# Side-chain requirements of a minibinder against a DUF4136 protein

A binder facing exposed aromatic rings interspersed with charged groups has to cover the nonpolar surface without leaving polar atoms buried and unpaired. The site on the DUF4136 domain-containing protein from Flavobacteriaceae posed this problem, with tryptophans, isoleucines and charged residues displayed on strands and bordered by loops. All structures and binding effects described here came from computation, and none was measured.

Target sequence: MKRRNSIFLIIVFVIYASCSEKNPEYLILGKKSLDKENYSLARNQFLTIKSDNLDYDKAQEYIKKIDSIEKVILKKSILKDSIAKIESNKLRKKYAGTYKIEVSGTSSKEQVEVYILNTDGKAEWLWINYGKSKTGITDDRKSGDWIADTNSITISIKGNSGMISETYQEKNGSLINKQLSKRRLERTKEIFK

Starting binder sequence: MKKFKFYSFFDEKLFKKALKAVKKMIKKKGNLTIEELHKFLRKNFGFDVYEFPLFISFYLENQ

The 63-residue binder approached mainly through its third helix. Binder V49 lay against target W125 and W127, Y50 against target I157 and I164, and E51 beside the target's N160 loop. Farther along, binder S57, F58 and E61 met the target's L180 loop. Each variant carried one or more swaps in the binder and was compared with the running best, initially the starting design.

## The third helix and the L180 loop

S57A+E61G was predicted to be harmful. Both original residues had touched target L180, with S57 hydrogen bonding to target R183 and E61 to target S181. The variant could not be placed reliably. Loss of these polar side chains, or glycine's tendency to loosen a helix, may have been responsible, but the swaps were not separated.

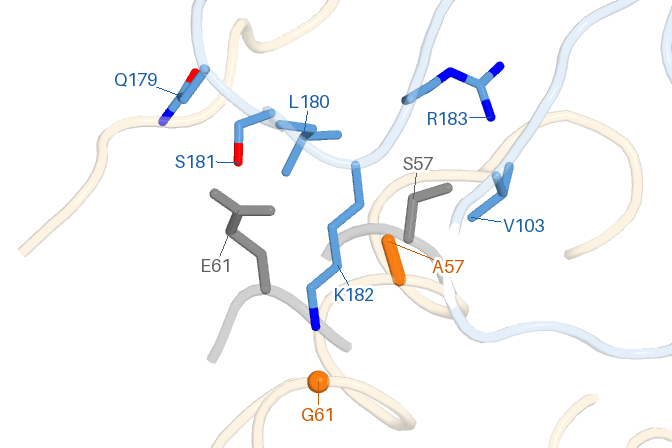
S57A+E61G laid onto the earlier pose near target L180, S181 and R183, with old side chains in gray, new ones in orange and target residues in blue. Each close-up shows one of several predicted models, with close polar atoms joined by dashes; only those that persist from model to model count as bonds in the text.

F58R was predicted to be neutral and was not kept. Arginine rested against target L180 as phenylalanine had, suggesting that its aliphatic stem could stand in for the ring.

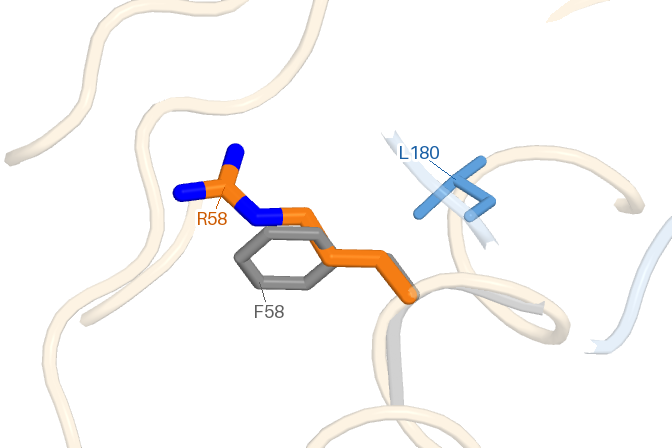
F58R beside target L180.

## The N160 loop and the central strands

For S8N+D48P, the prediction was deleterious. Binder S8 had only grazed target S165, whereas D48 had formed a salt bridge with target K142 and touched N160. No dependable bound arrangement emerged. Proline removes the charge and restricts the backbone, making D48P the likelier cause, although this pair alone could not establish that.

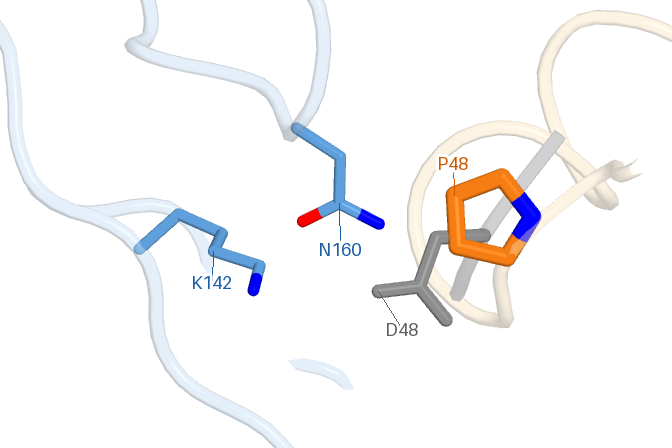
D48P with target K142 and N160.

Y50E was predicted to be harmful, leaving the starting design as the running best. The tyrosine had hydrogen bonded to target Y115 and E166 while nestling among W125, I157 and I164. The variant's placement was uncertain, but glutamate would plausibly suit neither those nonpolar neighbors nor the acidic E166.

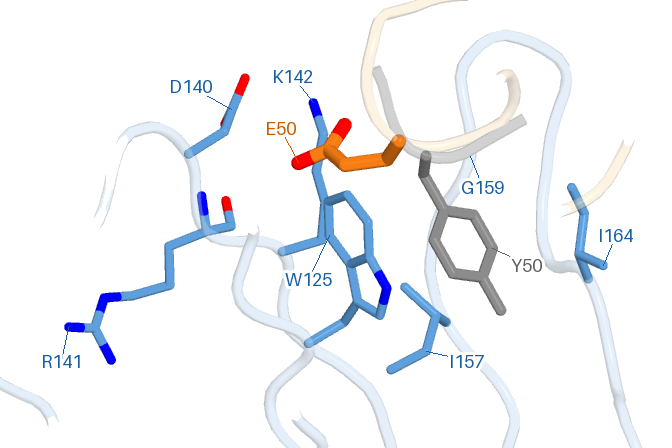
Y50E laid onto the earlier pose among target W125, K142, I157 and I164.

G46R was predicted to be strongly beneficial and became the running best. Arginine retained glycine's backbone hydrogen bond to target N160 and added no contact of its own. Elsewhere, binder D48 gained contact with target G159 and a hydrogen bond to the N160 backbone, and binder F9 reached target L180. Replacing a flexible glycine may have steadied the loop before the third helix, since the contacts at position 46 did not explain so large a gain.

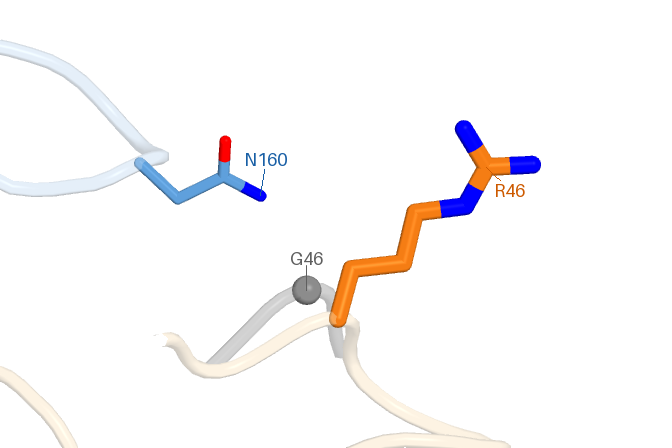
G46R next to target N160.

The variant F6K+D48E+L54E+S57F was predicted to be severely deleterious and was discarded. Binder F6 had lacked a stable partner, but D48 had paired with target K142, L54 had lain against target I164, E166 and R183, and S57 had hydrogen bonded to that same arginine. The complex could no longer be modelled with confidence. An acid near target E166 or a bulky ring replacing serine could each have interfered, though no single swap could be blamed.

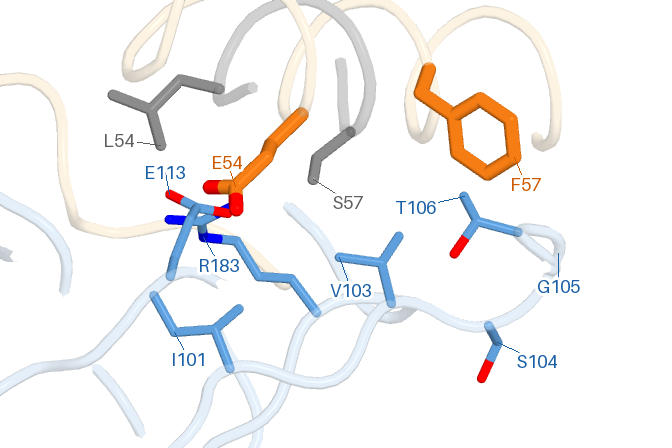
L54E and S57F laid onto the earlier pose near target V103, E113 and R183.

## The tryptophan pair and its surroundings

Y7D+V49N was predicted to be helpful, and both swaps were carried forward. Binder Y7 had brushed target M163, while D7 had no lasting contact. Valine at position 49 had touched target W125 and D140; asparagine kept both, reached W127 and hydrogen bonded to D140. Binder H38 and F52 also settled against target W127, although P53 left it and S57 lost its bond to target R183. An amide able to lie against tryptophan while pairing with aspartate offered a plausible explanation, but Y7D may have contributed.

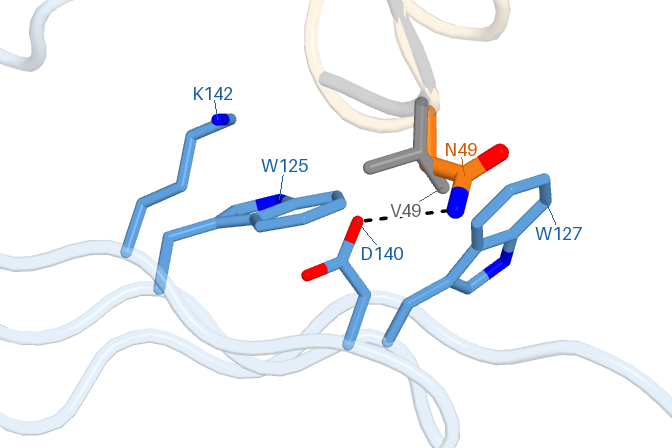
V49N among target W125, W127, D140 and K142.

On its own, S8N was predicted to be harmless, and the running best was unchanged. Serine had skimmed target M163, I164 and S165, and asparagine skimmed only S165. Although the background differed, this tolerance pointed further toward D48P as the problem in S8N+D48P.

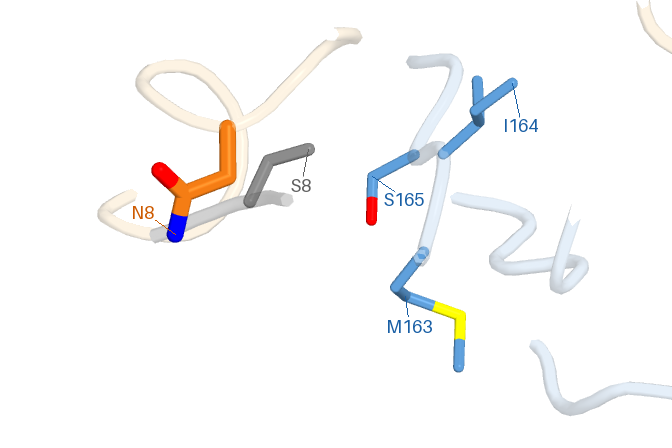
S8N alongside target M163, I164 and S165.

E51T was predicted to be very harmful. Glutamate had fitted against target G159, N160 and I164, hydrogen bonding to the N160 and S161 backbones and the S161 side chain. Threonine retained only a faint contact with I164. The bond from binder R46 to target N160 and the salt bridge from binder D48 to target K142 also disappeared. The short, branched side chain probably could not reach the loop's hydrogen bond donors.

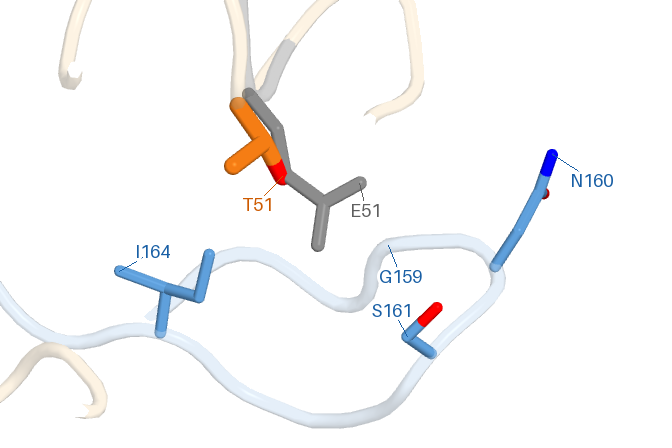
E51T with target G159, N160, S161 and I164.

A strongly deleterious effect was predicted for N49L, so asparagine stayed. Leucine touched only target W127, giving up W125 and the hydrogen bond to D140. The binder shifted, separating its R46 from target N160 and its F52 from target W127. Because the smaller valine had been accommodated earlier, leucine's shape may have mattered along with its inability to hydrogen bond.

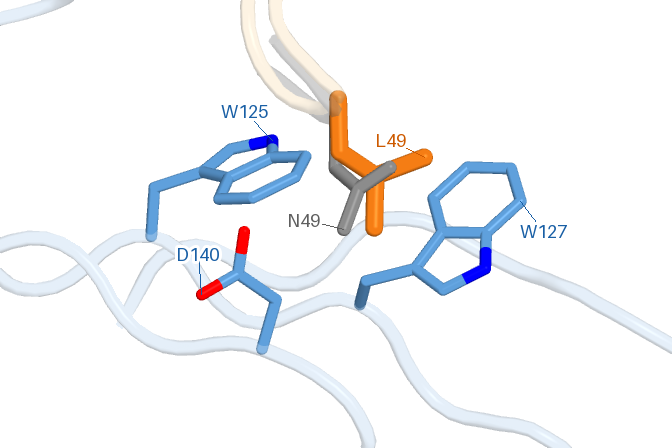
N49L against target W125, W127 and D140.

## The rim and the length of the third helix

F4V+K5N+P53A+L60I was predicted to be beneficial, and all four swaps entered the running best. Positions 4 and 5 had no persistent target contact before or after. A53 touched target E113 as proline had, and I60 remained loosely associated with target V103, S104, T106 and K182, now also brushing G105. Binder S57 regained its bond to target R183 and binder F10 met target Q179, while Y50 lost contact with target K142 and L54 with target I164. Removing a helical proline may have improved the backbone geometry, but that swap was not isolated.

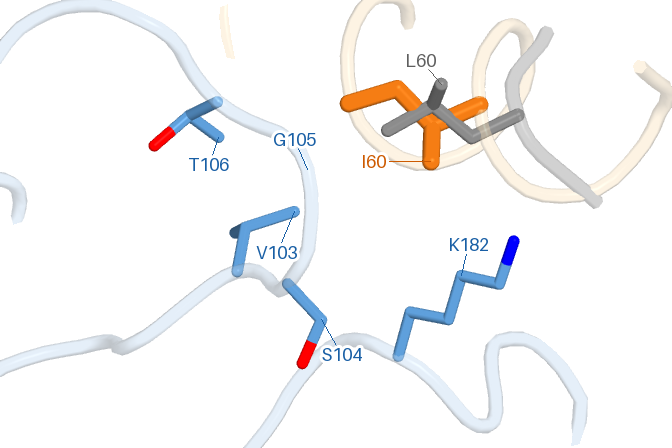
L60I near target V103, S104, G105, T106 and K182.

The prediction for I34Y was neutral, and it was not adopted. Isoleucine in the second helix had made no sustained contact, and tyrosine just reached target Q111 and W127, apparently too lightly to matter.

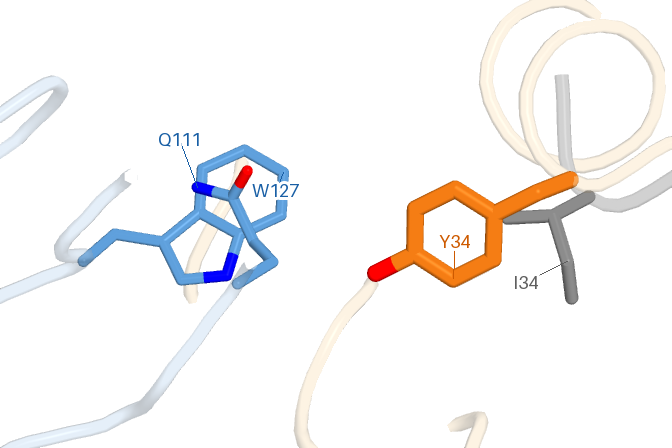
I34Y with target Q111 and W127.

F9T+Y50E+A53K+I60L was predicted to be highly deleterious. T9 exchanged contact with target Q179 for glancing contacts around I164. E50 formed a salt bridge with target K142, but lost I164 and replaced the hydrogen bond to E166 with a close approach of like charges. K53 extended from target E113 onto both tryptophans, and L60 touched target T106 and made a backbone hydrogen bond to K182. Binder F52 meanwhile lost target W127. Given its earlier result alone, Y50E probably contributed, and the added contacts did not rescue the variant.

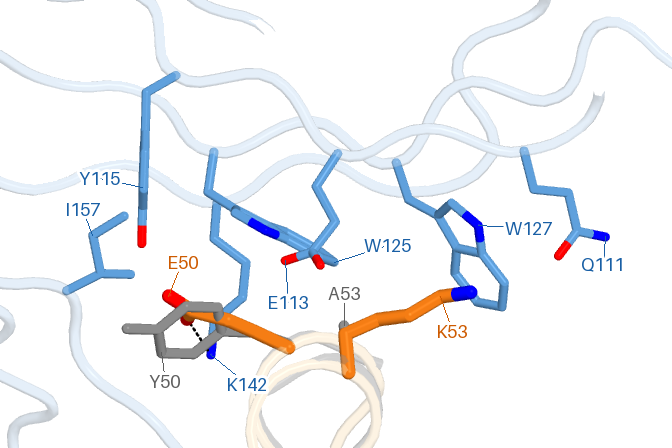
Y50E and A53K among target E113, W125, W127, K142 and I157.

Together, L54Q+F58M were predicted to be very harmful. L54 had rested against target E166 and R183, and F58 against target L180. Neither replacement held a steady contact, and the binder moved, breaking the hydrogen bond between its E51 and target S161. Position 58 had tolerated arginine, while both variants with a polar residue at 54 fared badly. Loss of leucine was therefore the likelier cause, though it was never tested alone.

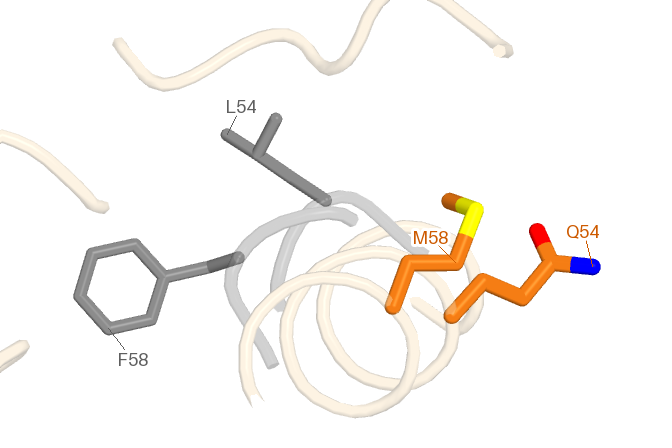
L54Q+F58M, with the old binder laid onto the new pose.

E35K was predicted to be harmless but offered no advantage and was left out. Neither residue at this second-helix position engaged the target consistently, which probably explained why reversing the charge mattered little, even though binder F10 lost contact with target Q179.

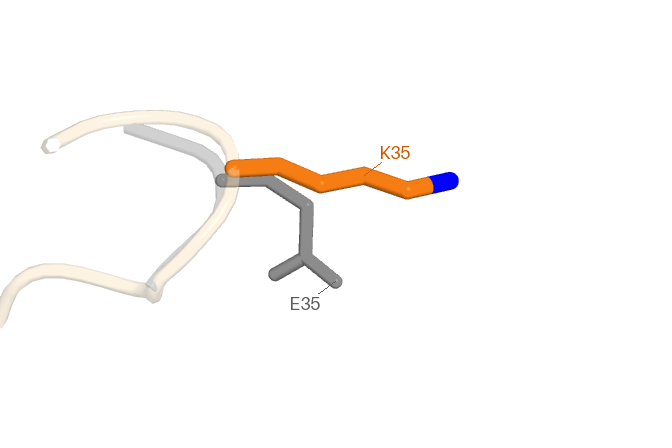
Close-up of E35K in the binder.

E51I+Q63E was predicted to be severely harmful. Position 63 had no stable partner in either form. Isoleucine at 51 forfeited the hydrogen bonds to target N160 and S161 and merely grazed E113 and R183 in a displaced pose. Binder R46 lost its bond to target N160, and binder L54 left target R183. Read alongside E51T, this suggested that the glutamate helped fix the binder's orientation.

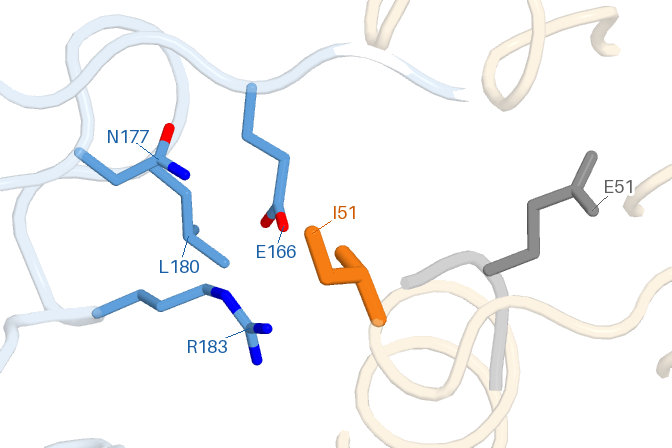
E51I near target E166, N177, L180 and R183, with the old binder laid onto the new pose.

## The whole interface

The best design overall carried F4V+K5N+Y7D+G46R+V49N+P53A+L60I. These swaps were together predicted to be strongly beneficial relative to the start, and the interface was modelled with confidence.

Final binder sequence: MKKVNFDSFFDEKLFKKALKAVKKMIKKKGNLTIEELHKFLRKNFRFDNYEFALFISFYIENQ

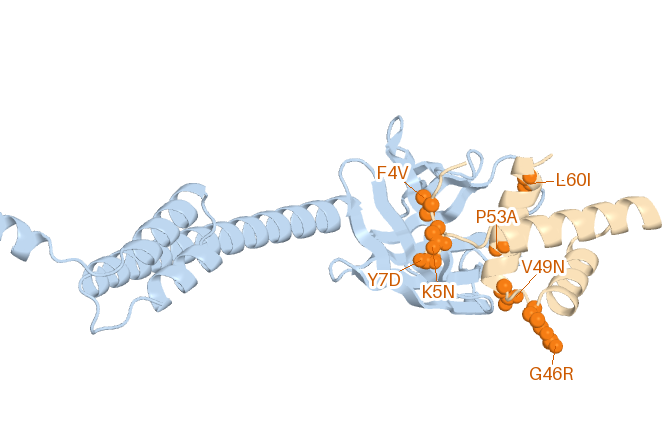
The final complex, with the target in pale blue, the binder in pale orange and side chains that differ from the start as orange spheres.

The predictions favored an interface centered on binder positions 48 to 51: aspartate paired with target K142, a compact amide beside target D140 and the tryptophans, tyrosine spanning target W125, I157, I164 and E166, and glutamate bonded to target N160 and S161. Arginine was much preferred to glycine at 46. Evidence from combined swaps also supported alanine at 53, leucine at 54, serine at 57 facing target R183, and glutamate at 61 facing target S181. Binder H38 and F52 covered target W127 but were never varied, while positions 8, 34, 35 and 58 tolerated the single swaps tried.

The predictions disfavored leucine at 49, glutamate at 50 and short, branched residues at 51, and less certainly proline at 48 or a polar residue at 54. Overall, they favored covering the target's nonpolar surface with side chains that also satisfied the polar groups beside it.